# Side-chain replacements in a minibinder for shikimate kinase

The target is a bacterial shikimate kinase.

Target sequence: MKRKLIYLTGFMASGKSTIGPILANALGWNFFDLDKLVEEAAGKSVRNIFEEFGEDYFRKLETGTLKKTSKLENYIVALGGGTVANNLNIQIIKASGFLIYLESSPEETYKRLRYKRDRPALLFDGEEEPTRAEFIERINFLLKKRIDYYELADLKINTDNIPVGKTVDKLIHIIKKEFYDKKN

Starting binder: QNYPIPPGMTEEEKLAEMIRLGNIAIKEGSPAAFSAFLKLHYLLKPSEFAEDVDKLMEETHDAVIENKLAEQ

Predicted complex (target, then binder):
Amino acid sequence: MKRKLIYLTGFMASGKSTIGPILANALGWNFFDLDKLVEEAAGKSVRNIFEEFGEDYFRKLETGTLKKTSKLENYIVALGGGTVANNLNIQIIKASGFLIYLESSPEETYKRLRYKRDRPALLFDGEEEPTRAEFIERINFLLKKRIDYYELADLKINTDNIPVGKTVDKLIHIIKKEFYDKKN
Amino acid sequence: QNYPIPPGMTEEEKLAEMIRLGNIAIKEGSPAAFSAFLKLHYLLKPSEFAEDVDKLMEETHDAVIENKLAEQ
């Protein structure tokens, strides 16, 4: 029997950090964002960890945080976009809790990102604004690298053009059936 | 609270300071102490004390994570 521990994975702008806290509140559970917890513990931003120590060091901190938090009950955890693309991390996640992939199409991802003043550094270099086509092509390129890992999830929920409240209601129903159904 | 890392420390001085900072971070759950610990951990050559250093790193990290979760 798995712990009452739910991990949300998905590409950037998939709604993990919007849906996660709302879902936790509705269940009477707790929430954290994994990248934020690593940052709070290290006293440094993820960007500064990468710049100062490199990606491999960040992944060690990420794995250590996952190992420590894998024993929690009644938690919703929003994962970083690359967290599941690590064999040790995916093993910890799948052994300890229930992994949900929040899926968004490249078009929906573009719509959610195009109005942000803070461009994600991993999407583009340079001073010129990308065209819609260039933006979507880059999203597809990055998603292709990760999609096989996201598809390892126990559950996939598409969020395209669905209000957050309806997504949360659907997730509550599934989670209650998974963890509170007496026939389990 | 800050834990500056002076330039020019010997390997023995770095290890001693890292152990001191690790104990502070464990006792207090301190991100500032852990941040300084990480700088020294990164700078040290791990070959002669890798197992003990790995255990201290794990214990220190766990204590700080536990403290941050308790603050929620």
């Amino acid at each position: 029997m798995k712990r009452k521990l739910i991990y949300l994975t998905g590409f950037m702008a998939s709604g993990k950090s919007t849906i996660g806290p709302i879902l936790a509140n509705a269940l009477g559970w707790n929430f954290f964002d994994l990248d934020k917890l690593v940052e709070e513990a290290a006293g440094k931003s993820v960007r500064n960890i990468f710049e100062e120590f490199g990606e491999d060091y960040f992944r060690k901190l990420e794995t250590g945080t996952l190992k420590k938090t894998s024993k929690l009950e009644n938690y919703i955890v929003a994962l970083g976009g690359g967290t599941v693309a690590n064999n040790l991390n995916i093993q910890i996640i799948k052994a300890s809790g229930f992994l949900i992939y929040l899926e968004s199409s490249p078009e929906e991802t573009y719509k959610r990102l195009r109005y942000k003043r803070d461009r994600p550094a991993l999407l583009f270099d340079g001073e010129e604004e990308p065209t819609r086509a260039e933006f979507i092509e880059r999203i597809n390129f990055l998603l292709k690298k990760r999609i096989d890992y996201y598809e390892l999830a126990d559950l996939k929920i598409n969020t395209d053009n669905i209000p957050v409240g309806k997504t949360v209601d659907k997730l509550i129903h599934i989670i209650k059936k998974e963890f509170y159904d007496k026939k389990n | 609270q800050n834990y500056p890392i002076p330039p020019g420390m010997t390997e023995e001085e770095k290890l001693a300071e890292m152990i001191r900072l690790g104990n502070i971070a464990i006792k207090e759950g301190s991100p500032a102490a852990f941040s300084a610990f990480l700088k020294l951990h990164y700078l040290l050559k791990p070959s002669e004390f890798a197992e003990d250093v790995d255990k201290l790193m794990e214990e220190t990290h766990d204590a700080v994570i536990e403290n941050k979760l308790a603050e929620q």

All structures and outcomes here are computed, with each effect coming from a comparison of predicted interfaces rather than a measurement.

## 1. Y42H

Replacing Y42 in the binder's second helix with histidine increases predicted affinity. Either ring lies against target F53, so that contact doesn't explain the gain. Binder K39 is no longer close to target K44, which may relieve repulsion between their positive charges. This variant becomes the current lead.

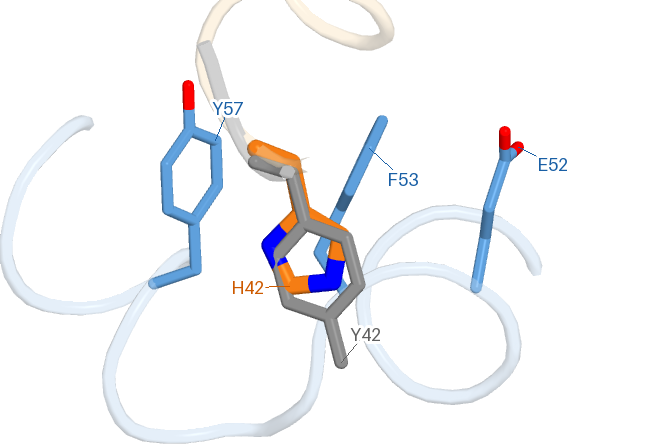
Y42H beside target E52, F53 and Y57, with the old side chain gray, the new one orange and target residues blue. Dashes in these pictures mark polar contacts in a single prediction; a bond that most other predictions lack is treated as absent in the text.

## 2. K45L and H61L

Predicted affinity increases with K45L in helix 2 and H61L in helix 3. Binder K45 had no steady partner, whereas leucine meets the ring of target Y57. Binder H61 touched target L61, G64 and T65 and hydrogen-bonded to T65; leucine keeps only G64.

Binder H41, H42 and M57 also gain contacts with target K60, Y57 and L61, respectively. Better nonpolar coverage may outweigh the lost hydrogen bond, though neither replacement can be credited alone. Both join Y42H in the current lead.

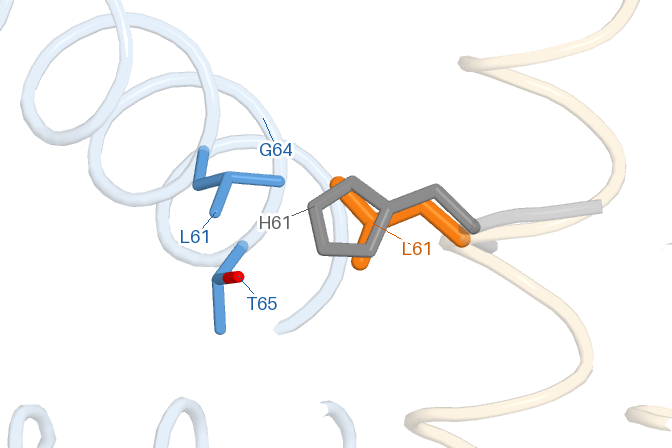
Binder H61L with target L61, G64 and T65.

## 3. L69E

With L69E, predicted affinity decreases sharply. This helix 3 leucine rests on target F32, L37 and L72, and glutamate loses L37. Putting a carboxylate against such a greasy patch is probably costly, and a new salt bridge from binder D54 to target K60 doesn't compensate. The lead keeps leucine.

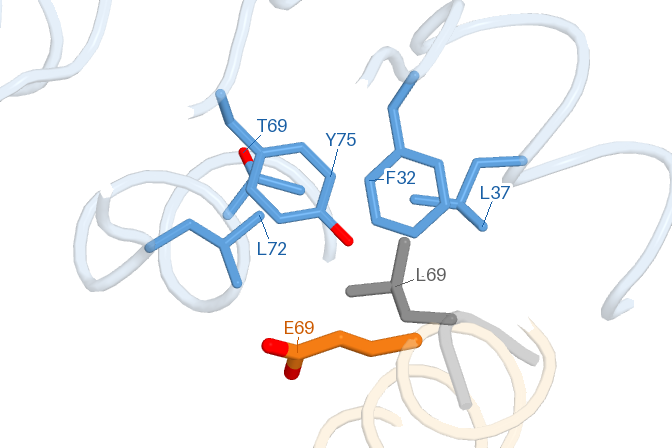
L69E among target F32, L37, T69, L72 and Y75.

## 4. L61H and Q72W

Combining L61H with Q72W decreases predicted affinity. Histidine recovers its contacts with target L61 and T65, hydrogen bond included. At the binder's C-terminus, glutamine only grazed target F31, F32 and Y75, while tryptophan leans on F32, L37 and E40. Binder H41 loses target K60, but the added contacts make the decline hard to explain. Neither replacement is kept.

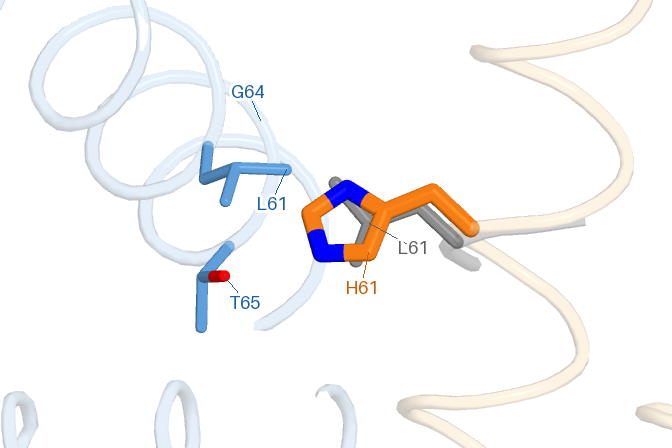
Binder L61H with target L61, G64 and T65.

## 5. L61T

L61T on its own decreases predicted affinity. Binder L61 sits against target G64, whereas threonine only brushes target L61 and T65. Glycine leaves room on a helix surface, and leucine probably fills it better than a short, polar side chain does. Leucine stays.

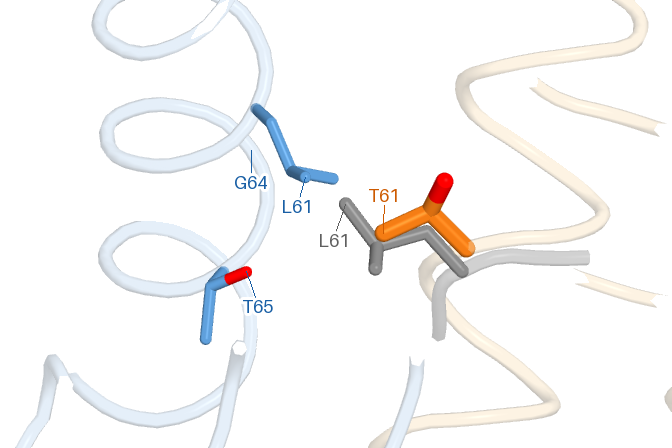
Binder L61T near target L61, G64 and T65.

## 6. P31W

Predicted affinity decreases when binder P31 becomes tryptophan. The proline, in helix 2, skims target E40 through G43. Tryptophan settles against G43, but binder H41 loses target K60. The bulky ring may shift the helix, or proline may help hold its shape. The lead is unchanged.

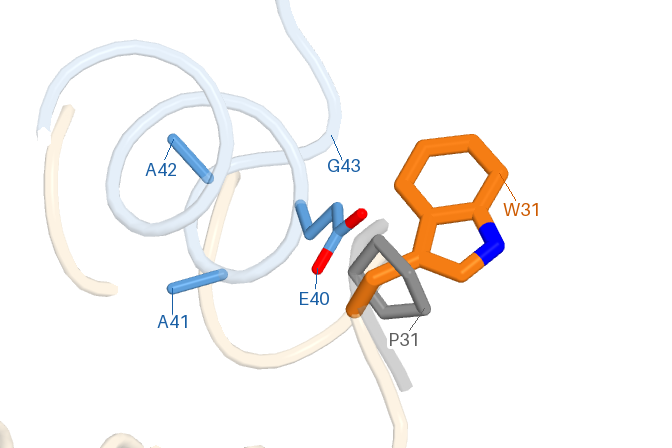
P31W beside target E40, A41, A42 and G43.

## 7. K68Q

The helix 3 replacement K68Q decreases predicted affinity. Binder K68 lies against target A41, and glutamine trades this for L37 and E40. Losing a positive charge near acidic E40 could matter, although the lead shows no salt bridge there. Lysine is retained.

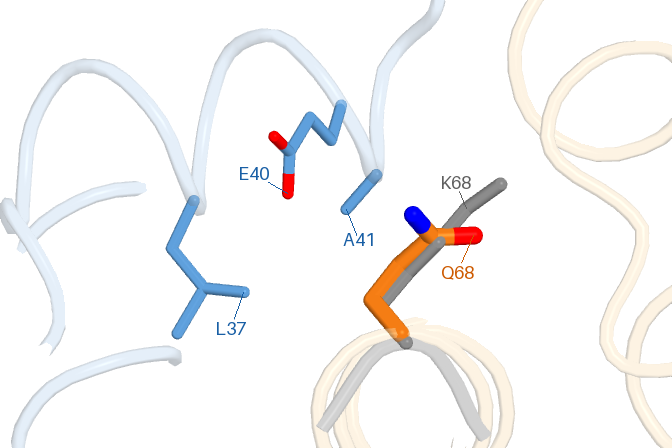
Binder K68Q with target L37, E40 and A41.

## 8. H41A

Trimming binder H41 to alanine decreases predicted affinity. From helix 2, histidine hydrogen-bonds to target Y57 and presses against both Y57 and K60. Alanine hardly reaches Y57 and cannot make the side-chain hydrogen bond, which probably accounts for the decline. Histidine remains in the lead.

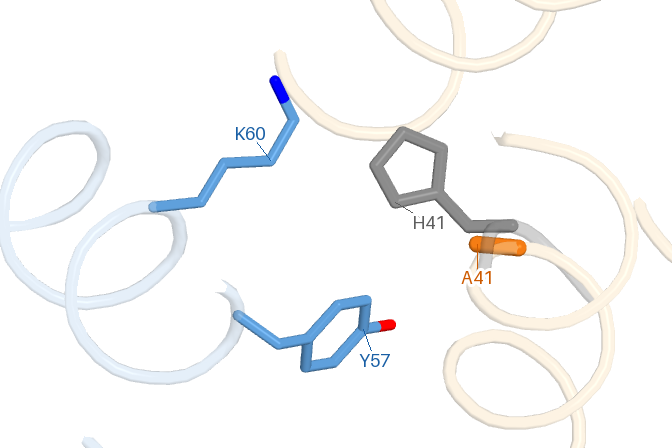
H41A next to target Y57 and K60.

## 9. P31M and L69A

Together, P31M and L69A cause a large decrease in predicted affinity. The binder can no longer be placed reliably on the target, so there are no new contacts to interpret. Alanine would remove most of the side chain covering target F32, L37 and L72, but methionine at the edge near G43 could contribute too. Both are discarded.

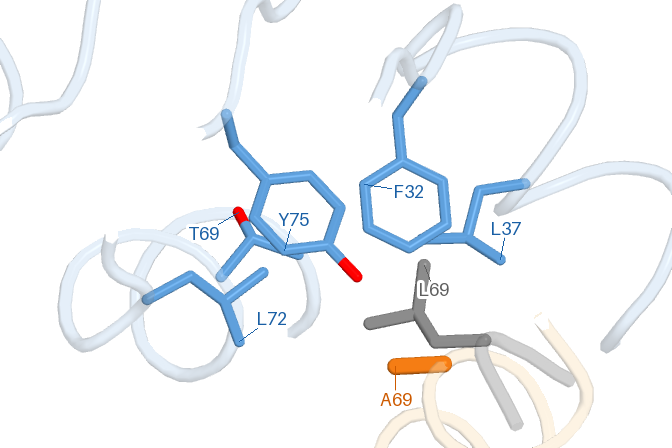
L69A with target F32, L37, T69, L72 and Y75.

## 10. L38Y

Predicted affinity decreases steeply with L38Y. Binder L38, in helix 2, nestles against target Y57 and L61. Tyrosine keeps the backbone hydrogen bond to Y57, adds contacts with A42, K44 and F53, and hydrogen-bonds to the A42 backbone, but it loses target L61.

Binder S35 also loses its hydrogen bond to target K44, and binder H41 its contact with K60. The larger ring seems to disturb the surrounding fit, and the lead keeps L38.

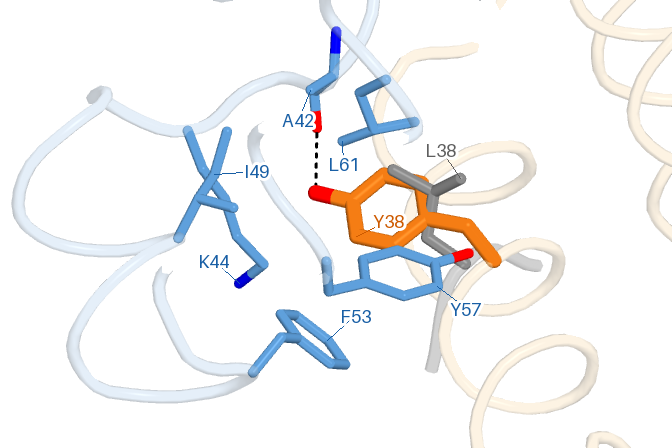
L38Y among target A42, K44, I49, F53, Y57 and L61.

## 11. L38F

L38F decreases predicted affinity, though less than tyrosine does. Phenylalanine touches target A42, F53 and Y57 and preserves the backbone hydrogen bond. Again target L61 is lost, and binder H41 parts from K60. This suggests that the ring itself fits poorly, with tyrosine's hydroxyl adding to the cost. Leucine stays.

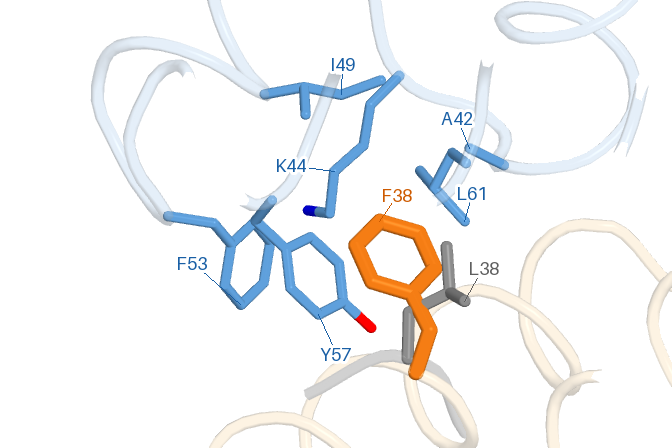
L38F among target A42, K44, I49, F53, Y57 and L61.

## 12. H41V

Valine in place of binder H41 greatly decreases predicted affinity. It still touches target Y57, but lacks histidine's hydrogen bond and its contact with K60. The contacts don't show why it fares worse than alanine; valine's lower helix propensity is one possibility. The variant is dropped.

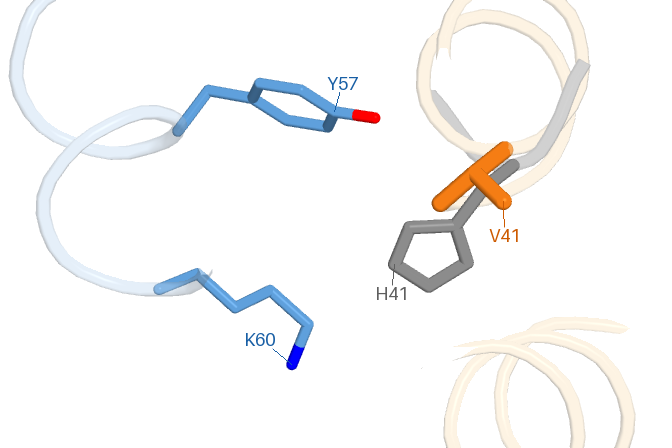
H41V next to target Y57 and K60.

## 13. E66M and Q72R

E66M with Q72R leaves predicted affinity about the same. In helix 3, methionine keeps glutamate's contact with target K68 but gives up the salt bridge. Arginine, replacing the loosely engaged terminal glutamine, forms one with target E40. These effects may cancel, or both may be small. Neither replacement is carried forward.

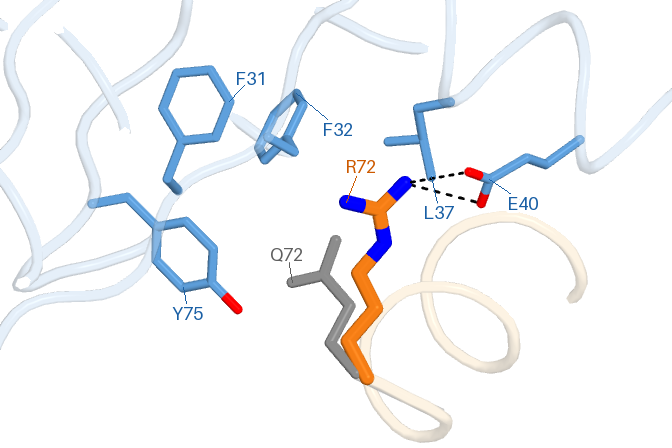
Q72R with target F31, F32, L37, E40 and Y75.

## 14. E66N and L69W

A large decrease in predicted affinity follows E66N with L69W. Asparagine swaps the salt bridge to target K68 for a hydrogen bond. Tryptophan retains target F32, L37 and L72 and reaches K68, while binder K68 loses target A41. Crowding by tryptophan is plausible, since variant 13 loses the same salt bridge without a decline, but the pair isn't separated. The lead stands.

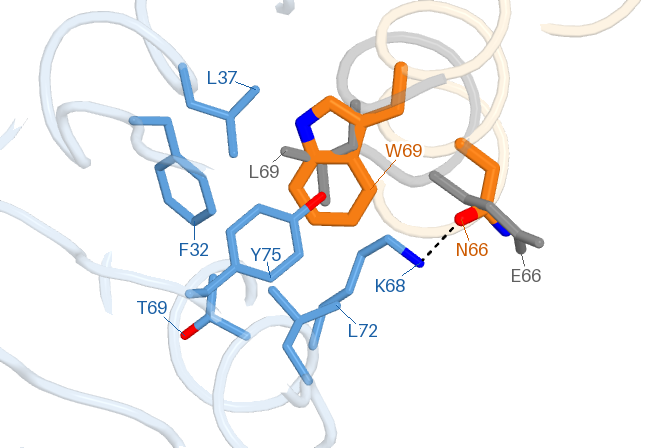
L69W and E66N with target F32, L37, K68, T69, L72 and Y75.

## 15. H42Y and E66D

Predicted affinity is essentially unchanged by H42Y plus E66D. Tyrosine contacts target F53 and Y57 as histidine does, and aspartate preserves the salt bridge to target K68. Histidine's earlier advantage may depend on its surroundings, or E66D may mask it. The lead keeps H42 and E66.

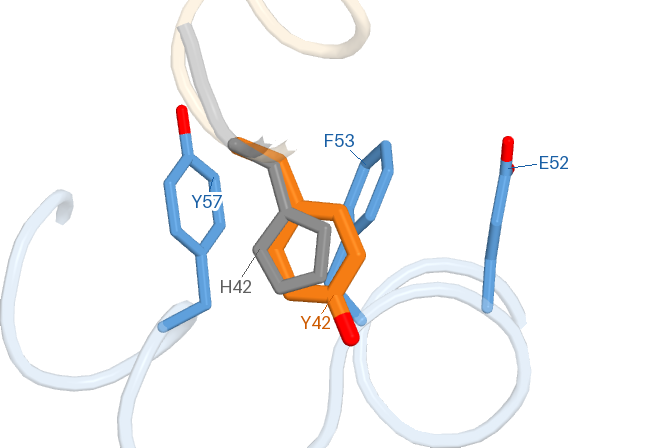
H42Y beside target E52, F53 and Y57.

## 16. D62W and Q72M

The pair D62W and Q72M has little effect on predicted affinity. In helix 3, tryptophan keeps aspartate's contact with target K68, adds K67 and hydrogen-bonds to the G64 backbone. Methionine reaches target F32, which glutamine only brushed, and binder E58 gains a salt bridge with target K67. These contacts may be too exposed to add much, and neither replacement is adopted.

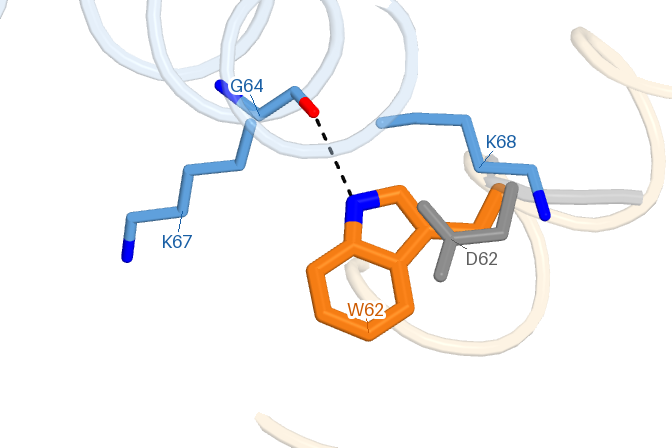
D62W with target G64, K67 and K68.

## What the predictions favor

The best design is variant 2, carrying Y42H, K45L and H61L. Its interface is confidently modelled, and its predicted affinity is far higher than the starting binder's.

Final binder: QNYPIPPGMTEEEKLAEMIRLGNIAIKEGSPAAFSAFLKLHHLLLPSEFAEDVDKLMEETLDAVIENKLAEQ

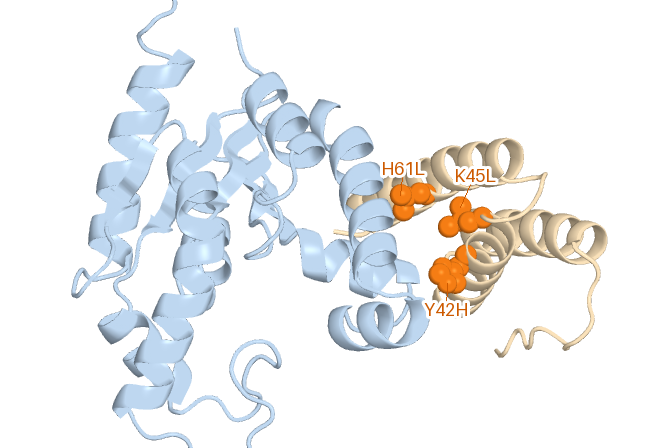
The final complex, with the target pale blue, the binder pale orange and side chains that differ from the start as orange spheres.

Along binder helix 2, the predictions favor covering target F53, Y57 and L61. Position 38 prefers leucine to an aromatic ring, and position 41 prefers histidine, which can both touch and hydrogen-bond to Y57. A ring at 42 and leucine at 45 complete this patch, though leucine was only introduced alongside H61L.

Along helix 3, they favor leucine at 69 against target F32, L37 and L72, leucine at 61 against target G64, and lysine over glutamine at 68. Binder positions 62, 66 and 72 appear more tolerant, judging from paired replacements.

The changes to avoid are a negative charge at 69, aromatics at 38, small nonpolar residues at 41, threonine at 61 and tryptophan at 31. Alanine and tryptophan at 69 are also suspect. Extra contacts or salt bridges are no guarantee of higher predicted affinity; the predictions favor side chains that fit the nonpolar patches while preserving their neighbors' interactions.